The target was a RiboL-PSP-HEPN domain-containing protein from Eubacteriales, or possibly one domain of it: MEKASTLEGFEKALFSLDSKLSGVINTKLEIRAIGGFAMMYYGIRNKGYTIDIDSLTYKFDLIVSKLIEEVGEELGLEDDWLNTDCAMLEGFMNELAQEITWRDSKYVFKNIDLKVPDILGLIRSKAKAIHDGGLVPRSTDKKDLIDLLRNMEVNSIEEINSNEELKFIKSKYDRCYKYLCDIECW

The starting binder was a 67-residue miniprotein: MTFDERLRELRANAGTNPRQRRYYEALRAALDEAREIFEWIAARAILPLTAEELGRMVHRQLRKRAL

Folding the sequences together gives this model.
Amino acid sequence: MEKASTLEGFEKALFSLDSKLSGVINTKLEIRAIGGFAMMYYGIRNKGYTIDIDSLTYKFDLIVSKLIEEVGEELGLEDDWLNTDCAMLEGFMNELAQEITWRDSKYVFKNIDLKVPDILGLIRSKAKAIHDGGLVPRSTDKKDLIDLLRNMEVNSIEEINSNEELKFIKSKYDRCYKYLCDIECW
Amino acid sequence: MTFDERLRELRANAGTNPRQRRYYEALRAALDEAREIFEWIAARAILPLTAEELGRMVHRQLRKRAL
């Protein structure tokens, strides 16, 4: 059964991994966290939990993957609680990752370079997920998008249309835009 | 016996038994969902995935939906 965790649980896992990376790698491990972890990081999903940290980076080296598994076993998380699965899919590394404004995280690591998207970057990520629509409608992605828009005090399709920073939704993610048109306000 | 034949047999054995019918319907729904996720990933993968990688990705997506 899935081993979900809170923000605090993933924070503990990240610092454990940071410690294990000492003497193993020569340059900091890049992590570009999106998804549920990033939602929890900003406190937008206050009671949120997720099973993993999705990193929008290329596949980890085998030795790093083994340390991730080791931390997961020690802390009661999945063996792939930190993964790069999204990077193997079209439109992630070659497009989304380059469009996101990445912010340094609040954490101080010795061996990890962790960044999270700004709020607009999270909106880009959720709009892409909804637009791709290949997974049966994920109510979590729709709810997260609405919560992000509310965080920016954008509460209607009219406000989307008048916000220059949000015009990418219509131009790039028209299925997400249609969803927002259908509900009109939130 | 083929996979489809086993599913038909399971459905037939469920008949009008509510517990067995609910079990069959839940299993069918899970298999349909897994197939949709598999097809979505296959259509979007930028590199050939091993069977193990694909299985892990499908399983992870199913786990996320269960939350």
């Amino acid at each position: 059964m899935e081993k979900a965790s809170t923000l605090e649980g993933f924070e503990k896992a990240l610092f454990s991994l940071d410690s294990k990376l000492s003497g193993v790698i020569n340059t900091k491990l890049e992590i570009r966290a999106i998804g549920g972890f990033a939602m929890m990081y900003y406190g937008i999903r206050n009671k949120g939990y997720t099973i993993d940290i999705d990193s929008l980076t290329y596949k980890f080296d085998l030795i790093v993957s083994k340390l991730i598994e080791e931390v997961g076993e020690e802390l009661g998380l999945e063996d792939d609680w930190l993964n790069t699965d999204c990077a193997m899919l079209e439109g992630f590394m070659n497009e989304l990752a380059q469009e996101i404004t990445w912010r340094d995280s609040k954490y101080v690591f010795k061996n990890i370079d962790l960044k999270v998207p700004d709020i607009l970057g999270l909106i880009r990520s959720k709009a892409k997920a909804i637009h791709d629509g290949g997974l049966v409608p994920r109510s979590t992605d729709k709810k997260d998008l609405i919560d992000l828009l509310r965080n920016m005090e954008v509460n209607s399709i009219e406000e989307i249309n008048s916000n220059e920073e949000l015009k990418f939704i219509k131009s790039k993610y028209d299925r997400c835009y249609k969803y927002l048109c259908d509900i009109e306000c939130w | 016996m083929t996979f489809d034949e086993r599913l038909r047999e399971l459905r037939a054995n469920a008949g009008t038994n509510p517990r067995q019918r609910r079990y069959y319907e839940a299993l069918r729904a899970a298999l349909d969902e897994a197939r949709e996720i598999f097809e979505w990933i296959a259509a979007r993968a930028i590199l050939p995935l091993t069977a193990e990688e694909l299985g892990r990705m499908v399983h992870r997506q199913l786990r996320k939906r269960a939350l």

The site combined an acidic patch (target D52, D54, E78, D80 and D85) with the nonpolar side chains of target I51, M88, L89 and L135. The binder's fourth helix presented R60, R63 and K64 to the acids, while W40, I46 and M57 lay against target M88 or L89. Binder R44 and I46 formed backbone-to-backbone hydrogen bonds with target E90 and M88, respectively.

All structures and binding outcomes described here came from computation, not experiment. Each design was compared with the baseline, the best binder up to that point.

The first design combined L49A, R65K and A66S. L49 had rested on target M88 and R65 on target V136, while A66 had no stable partner. The variant was predicted to bind worse and was set aside. The model could not place it reliably, so lost packing at 49 or 65 was only a possible cause.

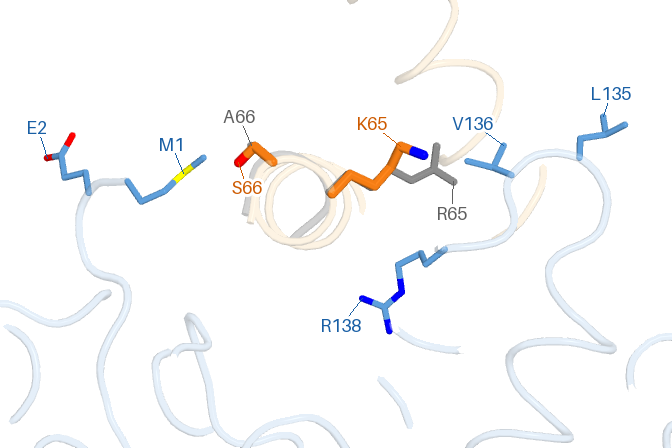
R65K and A66S near target L135, V136 and R138, with old side chains in gray, new ones in orange and target residues in blue. In every panel, a dashed line is a polar contact in that particular model; some don't hold up in repeat predictions, and the text doesn't count them.

A45F and L49M altered the loop before the fourth helix, where A45 grazed target M88 and L89 and L49 leaned on M88. By the model, this design was less likely to bind. Its position on the target was uncertain; phenylalanine may have crowded the loop, but the replacements were not tested separately.

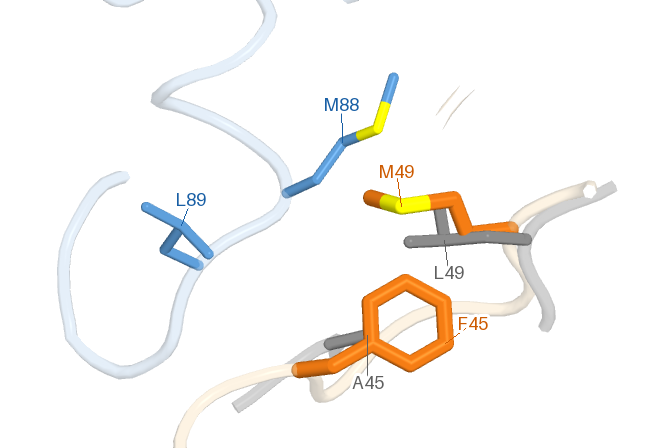
L49M and A45F beside target M88 and L89.

I46L changed a residue that packed against target M88 and E90 and bonded to the M88 backbone. The replacement was predicted to be neutral, and the baseline stood. Leucine preserves size and nonpolar character, although no dependable pose emerged to show whether the contacts survived.

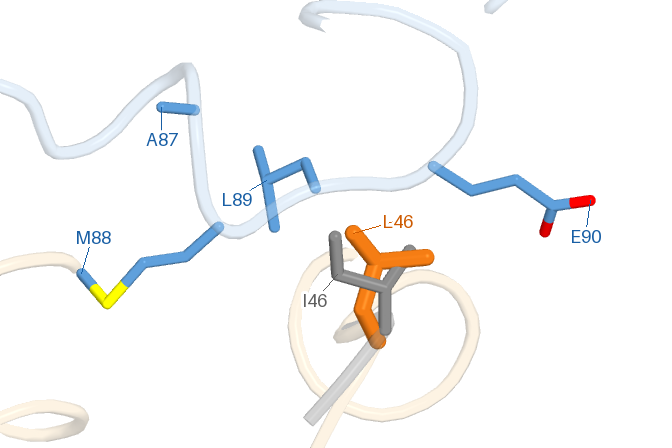
I46L beside target M88, L89 and E90.

The same isoleucine was replaced in a design combining N13H, I46V and E53D. N13 had made no lasting contact, and E53 had formed a salt bridge with target K59. Predicted binding was about unchanged, and nothing was kept. V46 retained the backbone bond and touched target M88, L89 and E90, whereas D53 hardly reached target K59. A smaller nonpolar residue at 46 seemed acceptable.

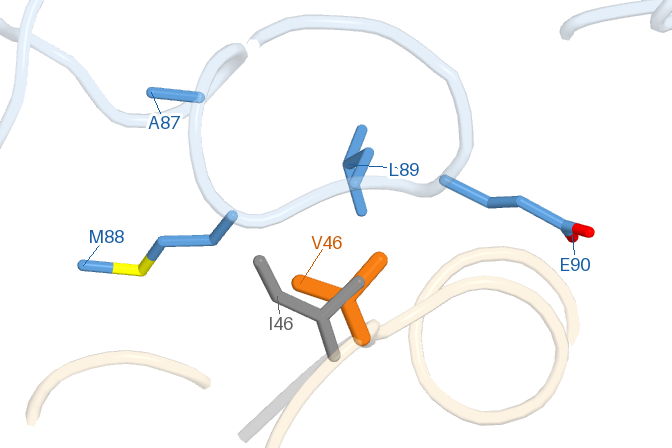
I46V beside target M88, L89 and E90.

Q61W and R63W put two large rings on the fourth helix. Q61 had touched target L135, and R63 had lain against target I51 and paired with target E78. The design was predicted to bind more weakly. With no trustworthy pose to inspect, crowding and the loss of positive charge both remained plausible explanations.

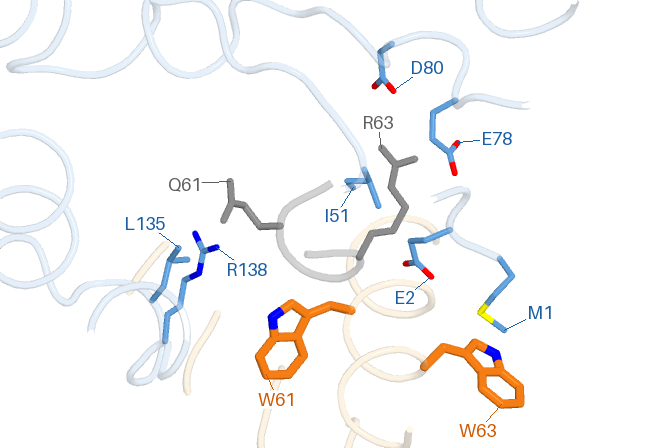
R63W and Q61W, laid onto the earlier design's pose, near target I51, E78 and L135.

R6L, in the first helix, and L47K, in the loop, replaced residues with no consistent target contact. This variant was predicted to bind better and became the baseline. Neither new side chain engaged the target, but binder I46 gained contact with target L89, and R60 shifted its packing from target D80 to I51. The benefit was presumably indirect and could not be assigned to either replacement.

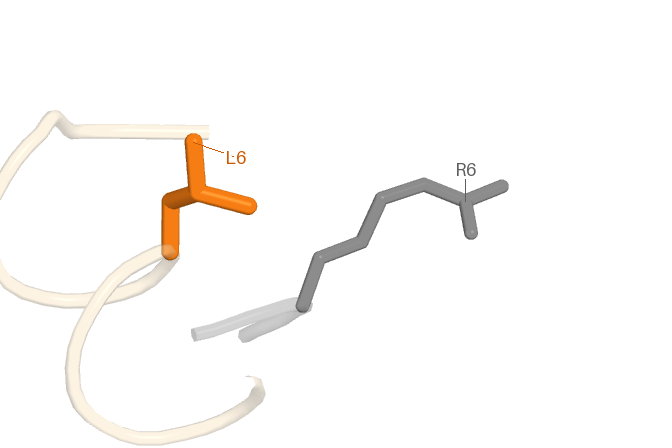
R6L, with the old binder laid onto the new pose and no target residue close enough to draw.

Q61E exchanged the amide lying against target L135 for a carboxylate. The replacement was predicted to be beneficial and was carried forward. E61 had no stable partner in this structure, and binder L67 lost contact with target T50, so the contacts did not explain the gain.

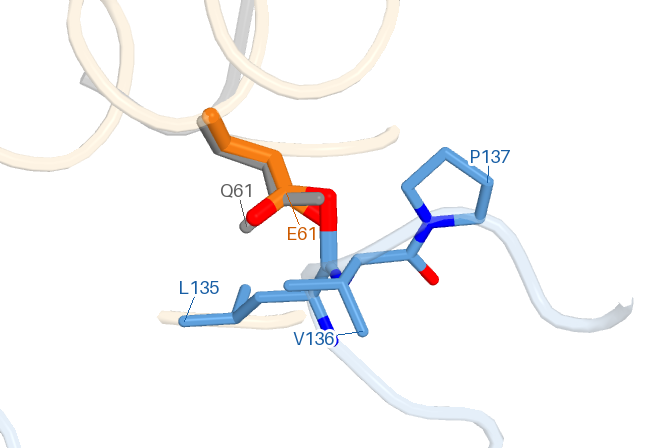
Q61E near target L135, V136 and P137.

E36A, L54G and H59K changed positions in the third and fourth helices, none in regular contact with the target. The model judged the result more likely to bind, and all three entered the baseline. The new residues also lacked steady partners, but binder W40 now packed against target G133, and R65 hydrogen-bonded to the backbone of target V136. Removing an acid and adding a base may have suited the acidic site.

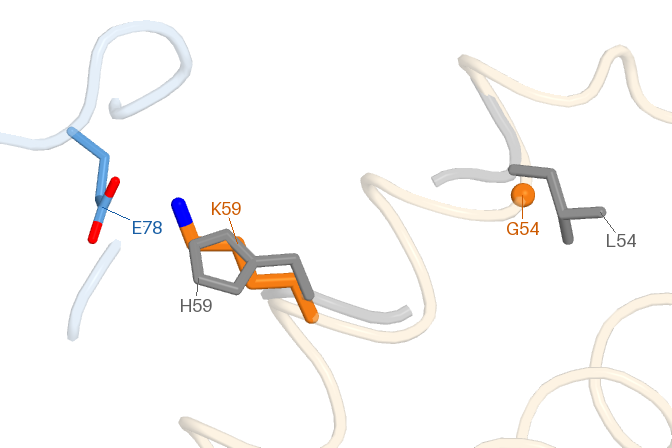
H59K and L54G, with target E78.

W40R, R56N and K64I were introduced together. W40 had covered target D132 and G133 and bonded to the D132 backbone. R56 had formed salt bridges with target D80 and D85, and K64 with target D52 and D54. The design was predicted to bind far worse. R40 touched only target V136, N56 merely brushed target D80, and I64 rested on target R138. Losing both the aromatic packing and these charge pairs probably explained the drop, though their shares were unknown.

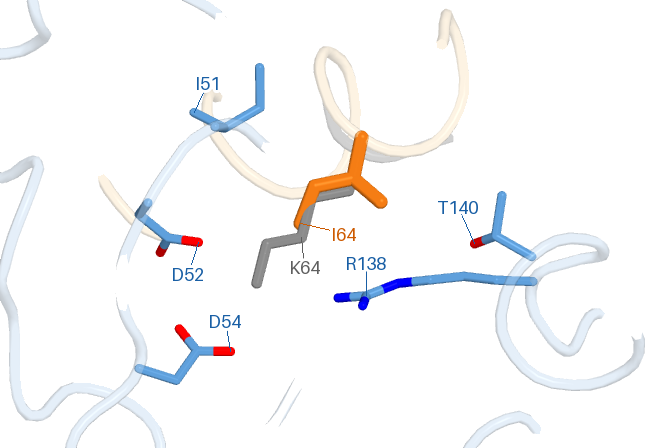
K64I among target I51, D52, D54 and R138.

E53D and R63S shortened two side chains of the fourth helix. E53 now lay against target M88, while R63 touched target I51 and paired with E78. The combination was predicted to be neutral and was not retained. Both new residues kept their packing partners, but S63 lacked the salt bridge, suggesting that this pairing with target E78 was dispensable.

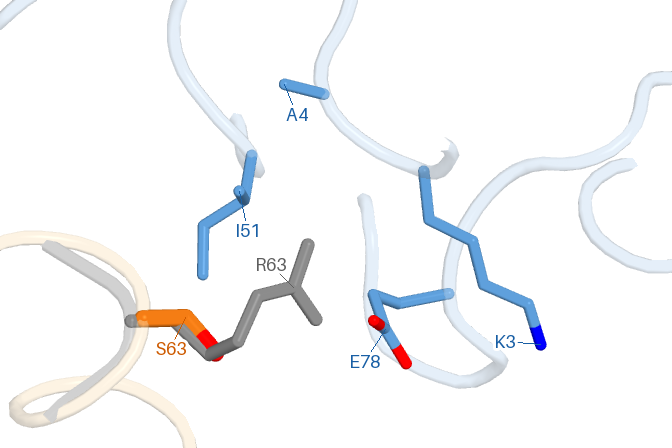
R63S near target I51 and E78.

D32P replaced an aspartate at the start of the third helix that had no persistent target contact. This design was predicted to bind much more tightly and became the baseline. P32 made no steady contact either, but new salt bridges appeared from the second helix: binder R19 with target E69 and D79, and binder R22 with target D79. Proline restricts the backbone and is well accommodated in a helix's first turn, so it may have steadied the neighboring helix in a useful position.

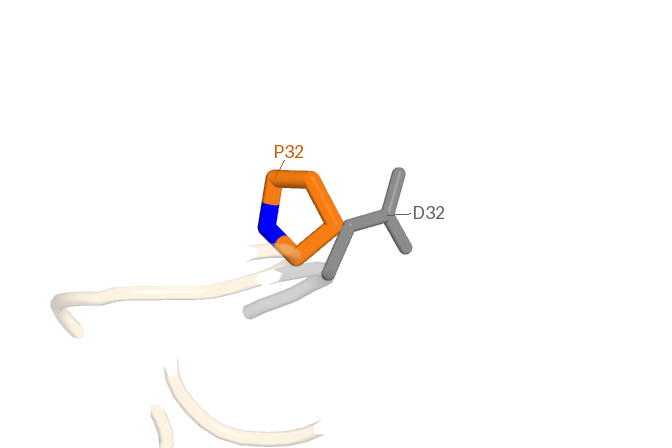
D32P, with no target residue close enough to draw.

A45I, R60N and L67R came next. A45 had skimmed target M88 and L89, R60 had paired with target D52, D80 and D85, and L67 had touched target T50. The variant was less likely to bind, by the model. I45 packed against target M88, but N60 offered the acids only a hydrogen bond to D80, and R67 scarcely reached target T140. The lost charge at 60 was a likely contributor, although binder W40 and I46 also shed some packing.

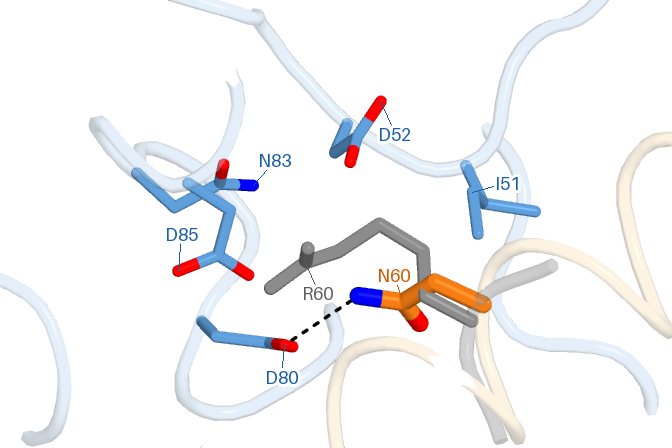
R60N among target D52, D80 and D85.

A45G removed the methyl group that lightly touched target M88 and L89. The replacement was predicted to be strongly deleterious. Glycine made the same faint contacts, but its neighbors R44 and I46 lost their backbone hydrogen bonds to target E90 and M88. Added flexibility probably loosened the loop, which would explain why a residue with so little direct contact mattered so much.

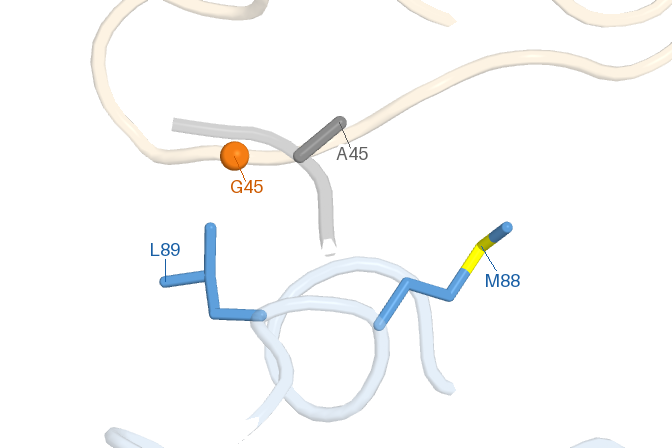
A45G beside target M88 and L89.

Another design combined I46P, E53D and R65M. I46 had bonded to the backbone of target M88 and packed against target M88, L89 and E90. E53 had touched target M88, and R65 had bonded to the backbone of target V136. The variant was predicted to bind worse. D53 paired with target K59, and M65 settled against target P137 without the hydrogen bond. P46 kept only its contact with target E90. Proline lacks a backbone NH, making it a likely culprit where valine and leucine had been tolerated, though R65M may have contributed.

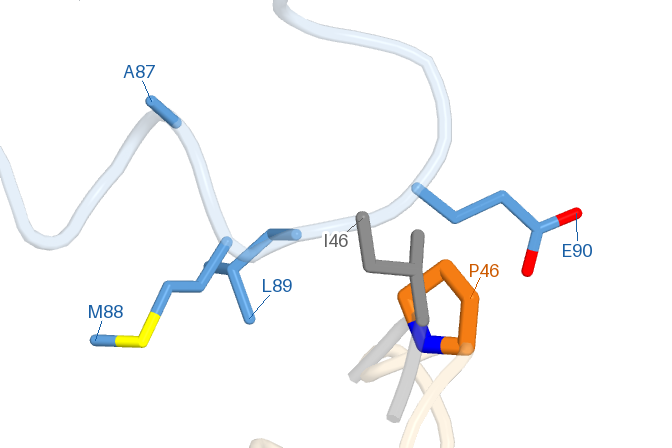
I46P beside target M88, L89 and E90.

A36Q lengthened a third-helix side chain that had no lasting partner. Predicted binding stayed about the same, and alanine was retained. Glutamine also failed to engage the target, suggesting that this position was permissive.

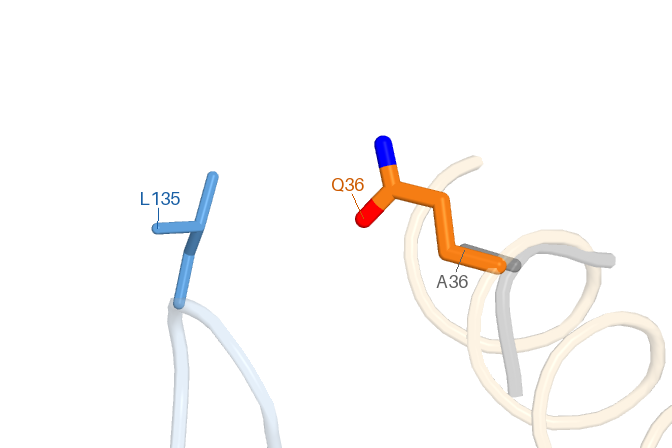
A36Q near target L135.

E53R reversed the charge of a residue touching target M88, while R56K changed one that packed against target D80 and paired with D85. Together they were predicted to be deleterious. Both new side chains formed salt bridges with target D85, but R53 came close to the positive target K59, and binder M57 lost its hold on target M88 and L89. Repulsion and disturbed packing may have outweighed the added charge pair.

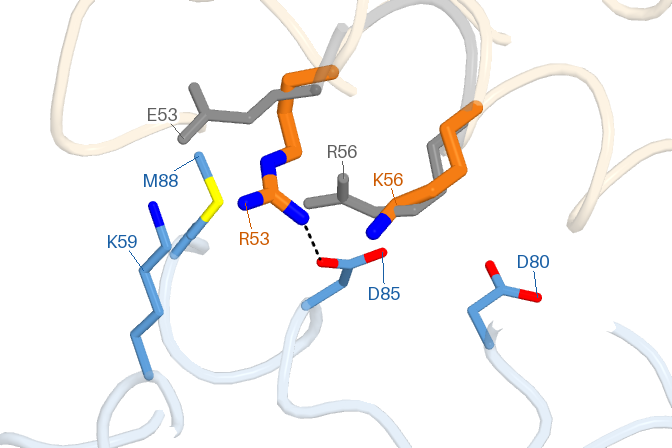
E53R and R56K among target K59, D80, D85 and M88.

R56F, M57P and R60N altered the middle of the fourth helix. Both arginines had paired with target D85, R60 also with D52 and D80, and M57 had packed against target D85, M88 and L89. The design was predicted to bind far more weakly. F56 lay against target D80 and D85 without balancing their charge, N60 made only hydrogen bonds, and P57 no longer reached target L89. Besides the lost salt bridges, a mid-helix proline probably strained the backbone.

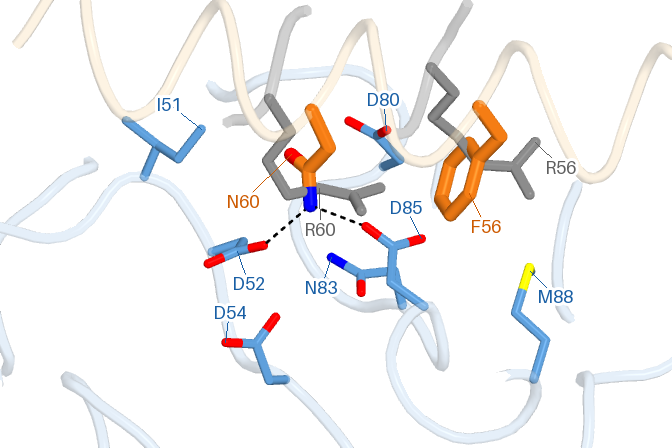
R60N and R56F among target D52, D80, N83 and D85.

L31S changed a loop residue with no stable target contact, and K59H reverted a binder lysine that by now paired with target E78. The model found the design about as likely to bind, and the baseline stood. Neither new residue held on to the target, again suggesting that a salt bridge to target E78 was optional.

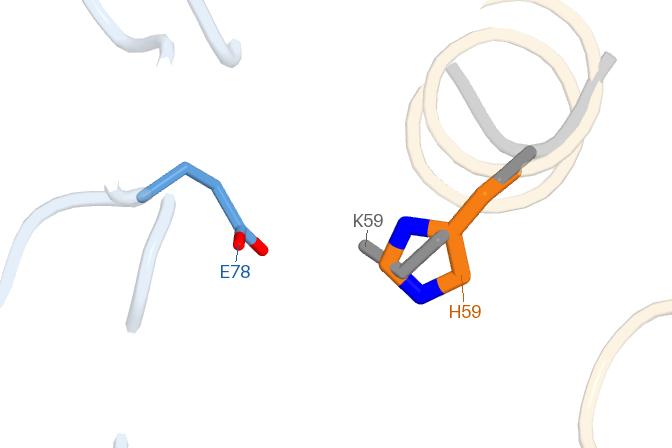
K59H, with target E78.

The best design overall carried R6L, D32P, E36A, L47K, L54G, H59K and Q61E: MTFDELLRELRANAGTNPRQRRYYEALRAALPEARAIFEWIAARAIKPLTAEEGGRMVKRELRKRAL

It was predicted to bind far better than the starting binder, with a confidently modelled interface in which binder E61 paired with target R138.

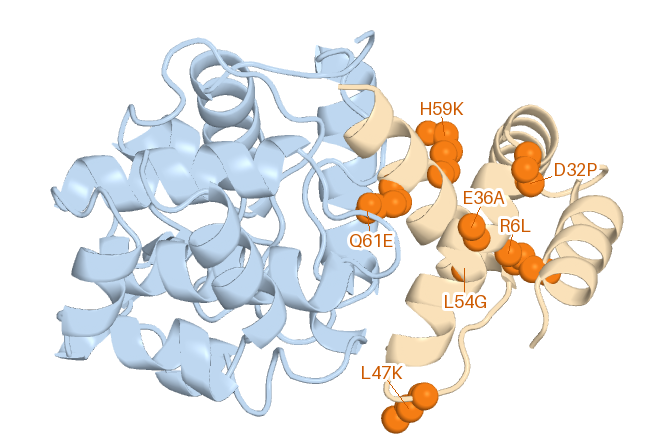
The final complex, with the target in pale blue, the binder in pale orange and side chains that differ from the start as orange spheres.

For this target, the predictions favored positive side chains facing the acids: R56, R60 and K64 toward target D52, D54, D80 and D85, and R19 and R22 toward target E69 and D79. They also favored keeping W40 over target D132 and G133, and nonpolar residues at 46 and 57 against target M88 and L89, although most of these positions were changed only in combination and R19 and R22 not at all. Among single replacements, the clearest preferences were alanine over glycine at 45, between the backbone bonds of R44 and I46, proline at 32, and glutamate over glutamine at 61. Binder positions 36, 59 and 63 tolerated some change. The predictions argued against a flexible loop at 45 and, less directly, against bulky residues there, proline at 46 or 57, a positive charge at 53, and neutral replacements for the bases at 56, 60 and 64.